# Mutating a minibinder against an IS200-like transposase domain

The target was a transposase IS200-like domain-containing protein from Gammaproteobacteria, represented by this sequence: MGRSRYAITEPDKPHFLTCTIMEWLPLFIRPYIVDHLLNCWRHQQTHQNLQLYGYVILENHLHFVAEAPDLGKCLSQFKSFTARQIIDDLQSKGAERALQRLRFSKRAHKKDRVYQLWQEGSHAEMVYSETVMRQKLDYIHYNPVKRGYVDLPEQWRYSSARNYAGMEGLIEIQRWY

The starting design was a helical minibinder of 63 residues: MEFTERERKRARLYIELIEFFMEEGDKEIVRRLKRALEQLAREPGVFPEEIRRFLRRVRRFLR

The predicted pose of the binder on its target:
């Protein structure tokens, strides 16, 4: 029920989005896990006209501001595809403790091993003004600083703060300002 | 010797991450995170007692 209240109701408008790993597992410490996210976004930029205005990827969740003709579909496919890739990687590497925590384990028997990477619910907020856009991008870029991980926003590798500072980023951004 | 508030926040993060990856058995990541935690000291090898005890546990895990 609560998930539908944050659903993307105007999919062609910019939205501030948050995706969080189940149990807050710090899977994004592993660079190859993050690569699945970046590669999925690159595909969506090319084939689904995704406009990525800003992002930050932390150890267990990410925030981004994006726009697309059908952003709701983009988000749903992003979650589905990245979950499959990341679960496959964890299985191939024998990460049994992480996999156990990701089990959608209301199933009666272990032969129904269904995993859930992302927490339920779309934490989506429509960005309806220039003021809100700037506030969300500021929040995104300063998030690692406020957490004490780095001293300056552009020092966080998985952040569009690098792009906005004129540095080389890990993925192309549609800068808002 | 006391860490600043920022150093304490960062140390807490590394400790939590190291504990997670020790449970996972991932020695490579634990080694990297251990180095990051150790680099918080202004003088090499000088840590609050709690962190020194934790680092001894980590070294035992890595052996």
């Amino acid at each position: 029920m609560g998930r539908s209240r944050y659903a993307i109701t105007e999919p062609d408008k910019p939205h501030f989005l948050t995706c969080t790993i189940m149990e807050w597992l710090p899977l994004f410490i592993r660079p190859y896990i993050v690569d699945h996210l970046l590669n999925c976004w690159r595909h969506q930029q090319t084939h689904q006209n995704l406009q990525l205005y800003g992002y930050v990827i932390l150890e267990n969740h990410l925030h981004f501001v994006a726009e697309a003709p059908d952003l709701g579909k983009c988000l749903s496919q992003f979650k589905s595809f990245t979950a499959r890739q990341i679960i496959d990687d964890l299985q191939s590497k024998g990460a049994e403790r992480a996999l156990q925590r990701l089990r959608f384990s209301k199933r009666a028997h272990k032969k129904d091993r269904v995993y859930q990477l992302w927490q339920e619910g779309s934490h989506a907020e429509m960005v309806y003004s220039e003021t809100v856009m700037r506030q969300k991008l500021d929040y995104i870029h300063y998030n690692p600083v406020k957490r004490g991980y780095v001293d300056l926003p552009e020092q966080w590798r998985y952040s569009s703060a690098r792009n906005y500072a004129g540095m080389e980023g890990l993925i192309e951004i549609q800068r808002w300002y | 010797m006391e860490f600043t508030e920022r150093e304490r926040k960062r140390a807490r993060l590394y400790i939590e991450l190291i504990e997670f990856f020790m449970e996972e058995g991932d020695k490579e990541i634990v080694r990297r995170l251990k180095r990051a935690l150790e680099q918080l000291a202004r003088e090499p090898g000088v840590f609050p007692e709690e962190i020194r005890r934790f680092l001894r546990r980590v070294r035992r895990f890595l052996r």

The site on the target included a nonpolar stretch (Leu25, Pro26, Leu27 and Ile29) bordered by Arg30, a helix bearing Arg97, Ala98 and Arg101, a loop bearing Glu59, and a segment from Lys146 to Asp151. The binder lay against it mainly through its first helix, assisted by the following loop and the second helix.

Each gain, loss or lack of change in binding was assessed by computation, and the structures too were computed rather than measured. All mutations were made in the binder, and each variant was compared with its parent, the best design up to that point.

## Trial 1: Position 24

When glutamine was introduced in place of Glu24, the complex was predicted to be weaker. Glu24, at the end of the first helix, had made a hydrogen bond to the backbone of target Ala98, whereas the variant could not be placed reliably. Glutamine is similar in size but uncharged, which suggested that a negative charge suited this arginine-bearing helix of the target. The parent was retained.

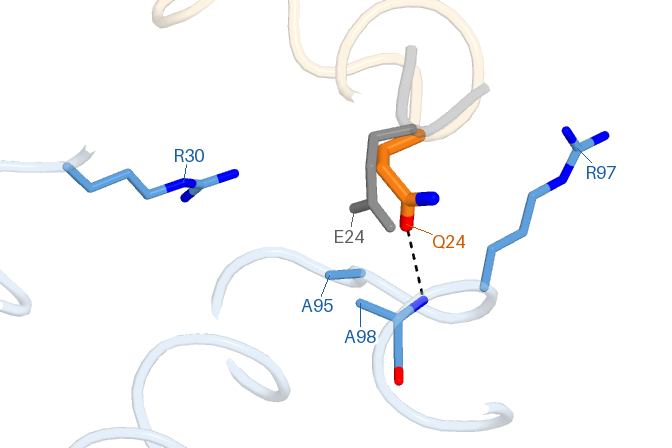
Glutamine (new, orange) in place of Glu24 (old, gray), with target Arg30, Ala95, Arg97 and Ala98 in blue. Only one of the repeated predictions is pictured each time, with dashes for its possible hydrogen bonds; a bond that most other predictions lack is treated as absent in the text.

## Trial 2: Positions 6 and 21

Methionine in place of both Arg6 and Phe21 seemed to hurt predicted binding. In the parent's first helix, Arg6 formed a salt bridge with target Asp151 and a hydrogen bond to the backbone of target Val150, while Phe21 rested against target Pro26, Ile29 and Arg30. Methionine offers neither a charge nor a ring. The variant's binding geometry was uncertain, and the loss could not be assigned to either mutation. Both were discarded.

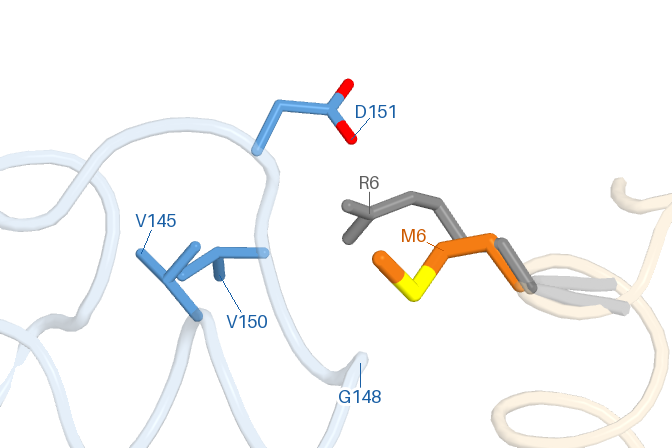
Methionine in place of Arg6, with target Val145, Gly148, Val150 and Asp151.

## Trial 3: Positions 9 and 13

The computed effect of leucine in place of Lys9, together with methionine in place of Leu13, was roughly neutral for binding. Lys9 had hydrogen-bonded to the backbone of target Lys146, but Leu9 only grazed target Arg147 and Gly148. One helical turn along, Met13 lay against target Tyr149 as leucine had. The hydrogen bond thus appeared dispensable, at least in this pairing, but the parent stayed unchanged.

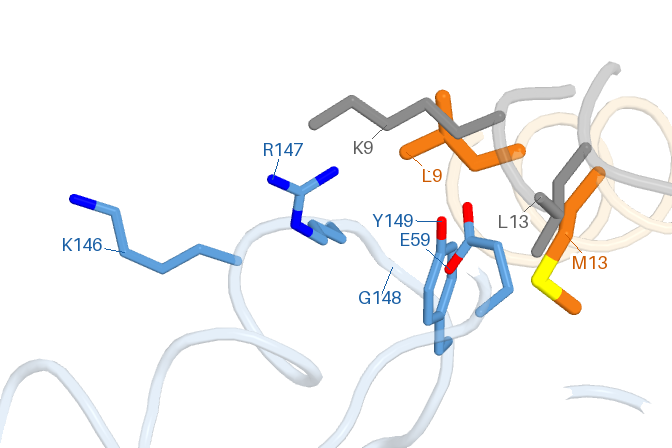
Leucine in place of Lys9 and methionine in place of Leu13, with target Glu59 and Lys146 through Tyr149.

## Trial 4: Position 20

With methionine in place of Phe20, the modelled complex was weaker. The Phe20 ring had projected from the first helix onto target Leu25 and Pro26, and no dependable arrangement emerged for the variant. A flexible chain probably covered this nonpolar patch less well than a broad, rigid ring. Phe20 was kept.

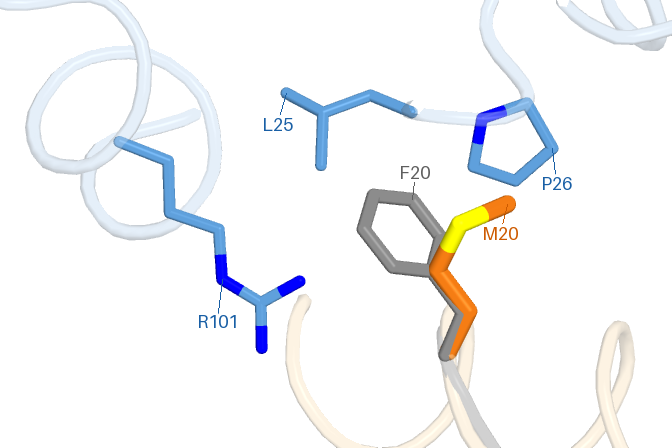
Methionine in place of Phe20, overlaid on the parent's pose, with target Leu25, Pro26 and Arg101.

## Trial 5: Position 23

Aspartate in place of Glu23 seemed to matter little for predicted binding. Late in the first helix, Glu23 had formed a salt bridge with target Arg101 and, through its backbone, a hydrogen bond to target Arg97. Aspartate preserves the charge on a shorter side chain, which may have sufficed, although its contacts could not be established. The mutation was not carried forward.

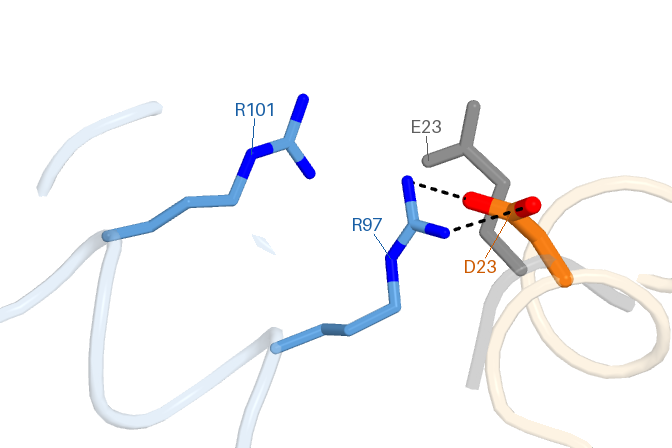
Aspartate in place of Glu23, with target Arg97 and Arg101.

## Trial 6: Position 13

The computed effect of phenylalanine in place of Leu13 was strongly favorable for binding. Leucine had contacted only target Tyr149, whereas phenylalanine reached both Tyr149 and target Glu59. Nearby, binder Arg10 gained packing against target Val150. The larger ring apparently filled space between two target loops that leucine could not span. This variant became the parent.

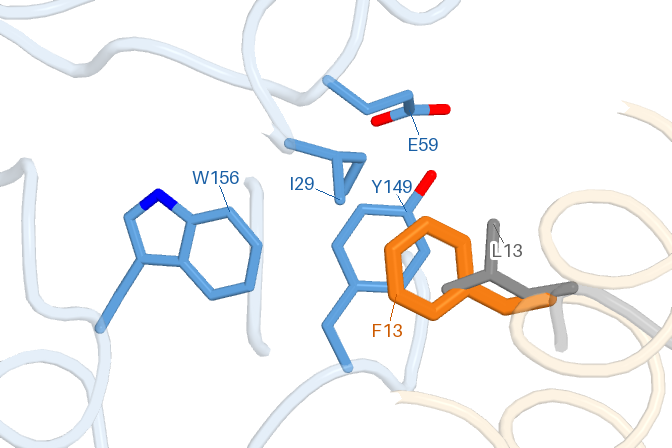
Phenylalanine in place of Leu13, with target Ile29, Glu59, Tyr149 and Trp156.

## Trial 7: Positions 21 and 58

When tyrosine was introduced in place of Phe21, along with alanine in place of Val58, the predicted complex was tighter. Tyr21 kept the ring contacts with target Ile29 and Arg30 and formed a hydrogen bond to the backbone of target Pro26. Binder Phe20 gained contact with target Leu27, while binder Ile29 lost contact with target Ile29.

Position 58, in the third helix, had no persistent contact with the target before or after. The new hydroxyl was therefore a plausible cause, but its contribution was not isolated. Both mutations passed into the new parent.

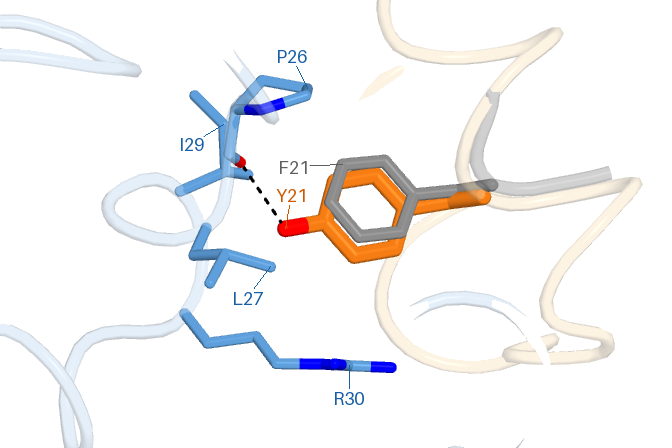
Tyrosine in place of Phe21, with target Pro26, Leu27, Ile29 and Arg30.

## Trial 8: Positions 10 and 24

Glutamate in place of Arg10, combined with tryptophan in place of Glu24, seemed to hurt predicted binding severely. From the first helix, Arg10 had hydrogen-bonded to the target backbone at Gly148 and Tyr149, lain along target Tyr149 and Val150, and paired with target Asp151. Glu24 had rested on target Arg97 and Ala98, bonding to the latter's backbone. The variant had no trustworthy placement, and either the reversed charge or the added bulk could have contributed. Neither mutation was kept.

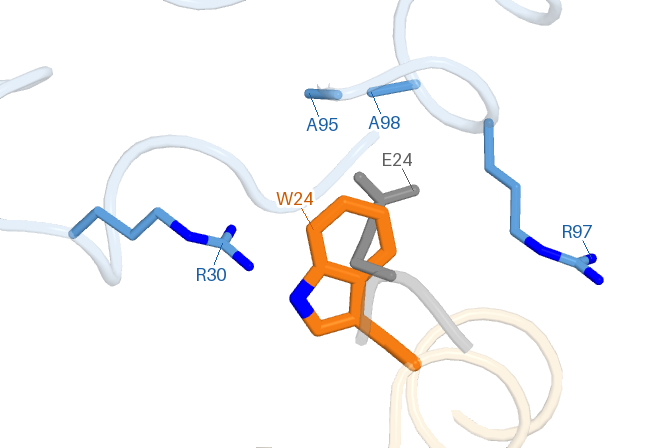
Tryptophan in place of Glu24, with target Arg30, Ala95, Arg97 and Ala98.

## Trial 9: Position 10

On its own, glutamate in place of Arg10 was computed to be strongly unfavorable for binding. The new contacts were uncertain, but glutamate cannot donate arginine's hydrogen bonds and would probably repel target Asp151. This mutation alone sufficed for a large loss, leaving the effect of Trp24 in the preceding trial unknown. Arg10 was retained.

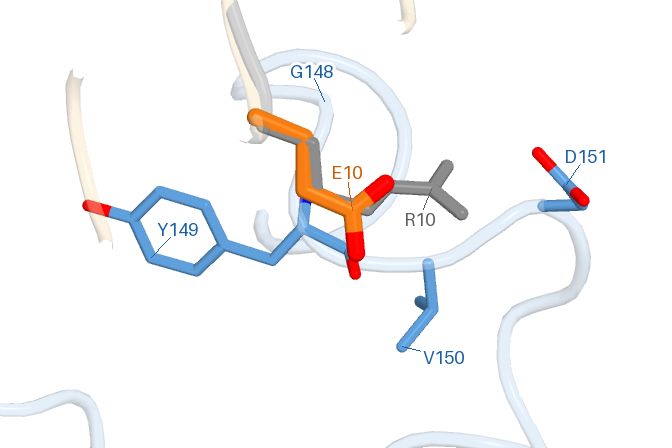
Glutamate in place of Arg10, overlaid on the parent's pose, with target Gly148 through Asp151.

## Trial 10: Position 6

With histidine in place of Arg6, the complex was expected to be weaker. In this parent, Arg6 only brushed target Val145, Gly148, Val150 and Asp151, and His6 brushed just the first two. Such light contacts explained little, although shorter, mostly neutral histidine may have forfeited an attraction to target Asp151. The parent stood.

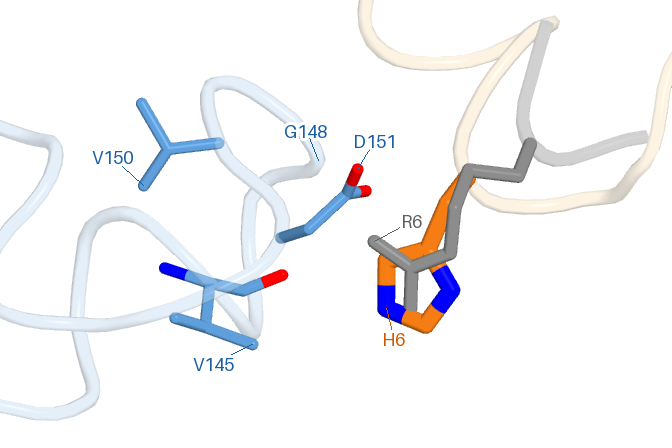
Histidine in place of Arg6, with target Val145, Gly148, Val150 and Asp151.

## Trial 11: Positions 6 and 29

Leucine in place of both Arg6 and the binder's Ile29 appeared to impair modelled binding. Leu6 settled against target Gly148, while position 29, in the second helix, switched its contact from target Arg30 to target Ile29. Binder Glu23 gained packing against target Arg97, and binder Leu33 lost contact with target Ile29. The result again fitted a preference for positive charge at position 6, but the second mutation could equally have been responsible. Both were dropped.

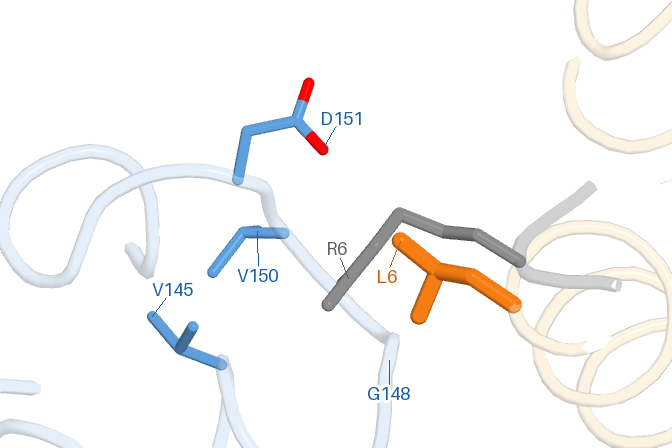
Leucine in place of Arg6, with target Val145, Gly148, Val150 and Asp151.

## Trial 12: Position 20

The predicted effect of leucine in place of Phe20 was highly unfavorable for binding. Phe20 by now covered target Leu25, Pro26 and Leu27, whereas the variant could not be positioned with confidence. As with methionine, nonpolar character alone seemed insufficient, and the parent was kept.

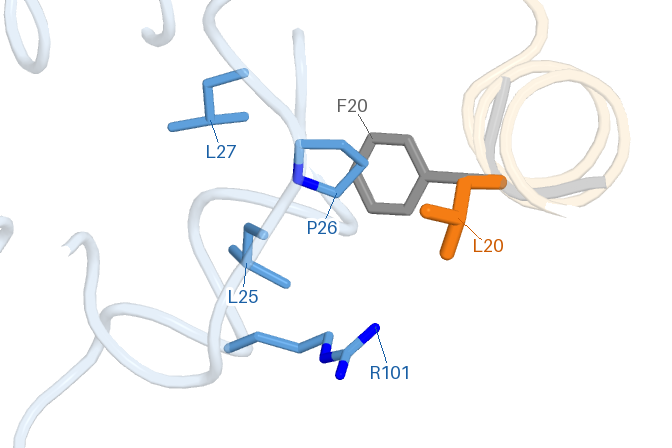
Leucine in place of Phe20, overlaid on the parent's pose, with target Leu25, Pro26, Leu27 and Arg101.

## Trial 13: Positions 21 and 32

When isoleucine was introduced in place of Tyr21, with methionine in place of Arg32, the modelled complex was far weaker. Tyr21 had bonded to the backbone of target Pro26 and leaned on target Ile29 and Arg30. Arg32, in the second helix, had bonded to the backbone of target Ile29. Neither replacement side chain could supply those hydrogen bonds, a possible explanation, though the variant's geometry was unresolved and the two effects were inseparable. Both mutations were discarded.

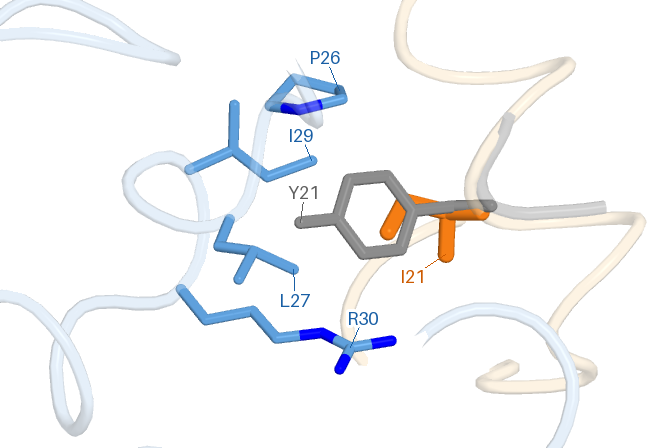
Isoleucine in place of Tyr21, with target Pro26, Leu27, Ile29 and Arg30.

## Trial 14: Positions 26 and 32

Asparagine in place of Asp26, together with glutamate in place of Arg32, seemed to harm predicted binding greatly. Asp26, in the loop after the first helix, had formed a salt bridge with target Arg30. The mutations removed both that charge and the donor to the backbone of target Ile29, and no reliable bound structure resulted. Either loss might have mattered. The parent was unchanged.

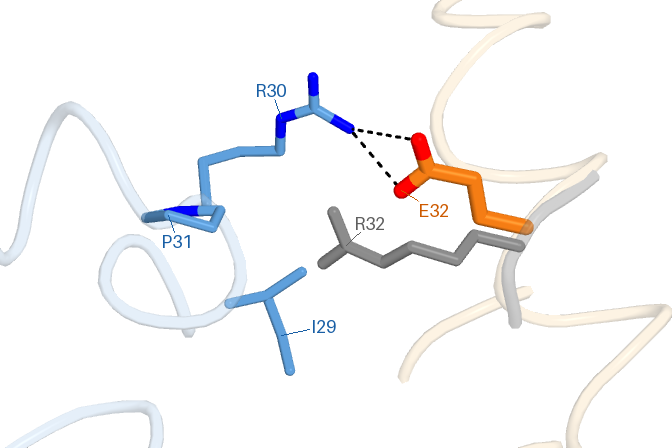
Glutamate in place of Arg32, with target Ile29, Arg30 and Pro31.

## Trial 15: Position 20

Valine in place of Phe20 had a strongly unfavorable effect on computed binding. Its placement was uncertain, but valine probably could not span target Leu25 through Leu27 as the ring had, and its branching near the backbone suits helices poorly. Methionine, leucine and valine together pointed to a need for a broad aromatic surface. Phe20 remained.

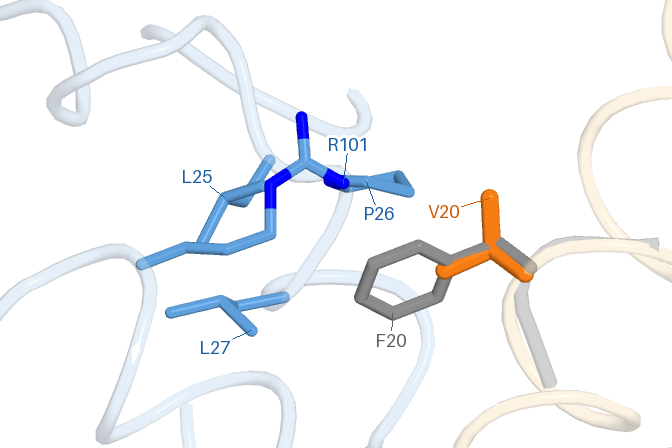
Valine in place of Phe20, overlaid on the parent's pose, with target Leu25, Pro26, Leu27 and Arg101.

## Trial 16: Position 24

With asparagine in place of Glu24, the predicted complex was much weaker. Glu24 had contacted target Arg97 and Ala98, while the variant's contacts could not be defined. Asparagine lacks the charge, as glutamine did, and is also shorter. Both properties may have counted, although the two amides were tested in different parents. Glu24 was kept.

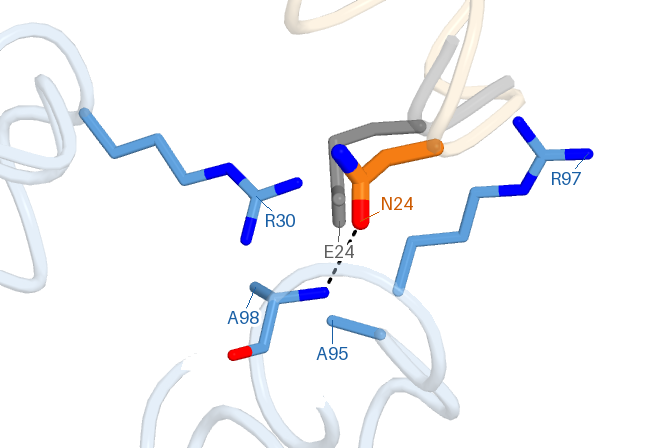
Asparagine in place of Glu24, with target Arg30, Ala95, Arg97 and Ala98.

## Trial 17: Position 16

Arginine in place of Glu16 seemed to help predicted binding. Glu16, midway along the first helix, had made no lasting contact with the target, but Arg16 formed a salt bridge with target Glu59. The long, positive side chain presumably supplied an attraction where like charges had been near one another. This variant became the parent.

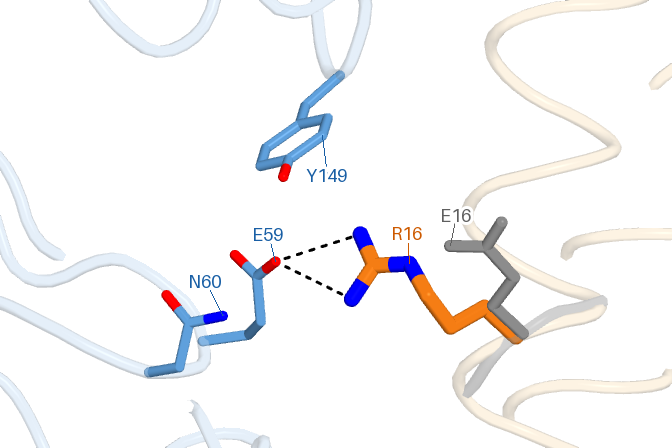
Arginine in place of Glu16, with target Glu59, Asn60 and Tyr149.

## Trial 18: Position 13

The computed effect of leucine in place of Phe13 was strongly unfavorable for binding. Leu13 still met target Tyr149 but no longer reached target Glu59, and binder Glu24 lost its packing against target Ala98. This reversion supported the inference that the ring bridged two target loops and remained important with Arg16 present. Phe13 was retained.

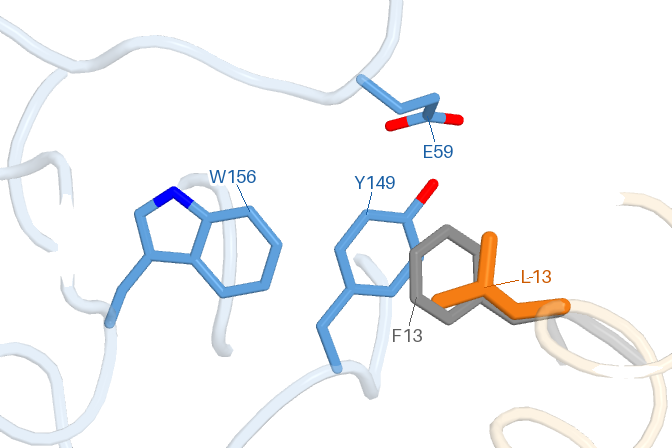
Leucine in place of Phe13, with target Glu59, Tyr149 and Trp156.

## The final design and the target's preferences

The best design came from trial 17. It carried Phe13, Arg16, Tyr21 and Ala58, had a confidently modelled interface, and was predicted to bind far better than the starting design.

Its sequence was: MEFTERERKRARFYIRLIEFYMEEGDKEIVRRLKRALEQLAREPGVFPEEIRRFLRRARRFLR

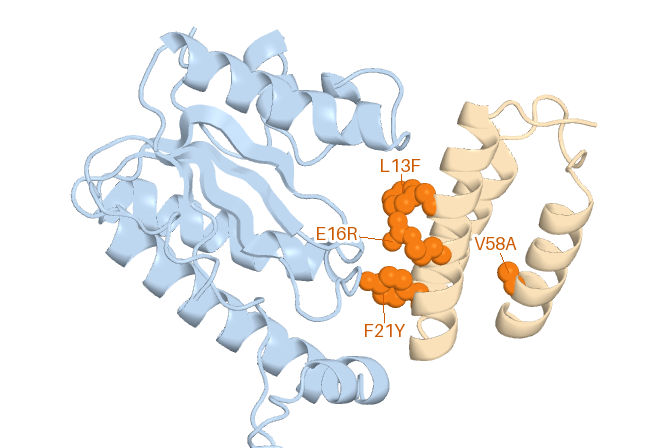
The final complex, with the target pale blue, the binder pale orange and the side chains that differ from the start as orange spheres.

The predictions favored a first helix presenting aromatic rings. Phe13 spanned target Glu59 and Tyr149, and Phe20 covered target Leu25 through Leu27. Tyr21, tested only alongside other mutations, combined ring packing with a hydrogen bond to the backbone of target Pro26. Binder Leu17 packed against the target between these rings but was never varied.

Around that core, the predictions favored complementary charges. Binder Arg10 and, less decisively, Arg6 faced target Asp151, while Arg16 paired with target Glu59. Acidic side chains suited binder positions 23 and 24, near target Arg97 and Ala98, and possibly position 26, opposite target Arg30. The changes to avoid were nonaromatic side chains at position 20, leucine at 13, charge reversal at 10 and neutral amides at 24. Replacing Arg6 was also disfavored, as were both paired mutations that removed Arg32.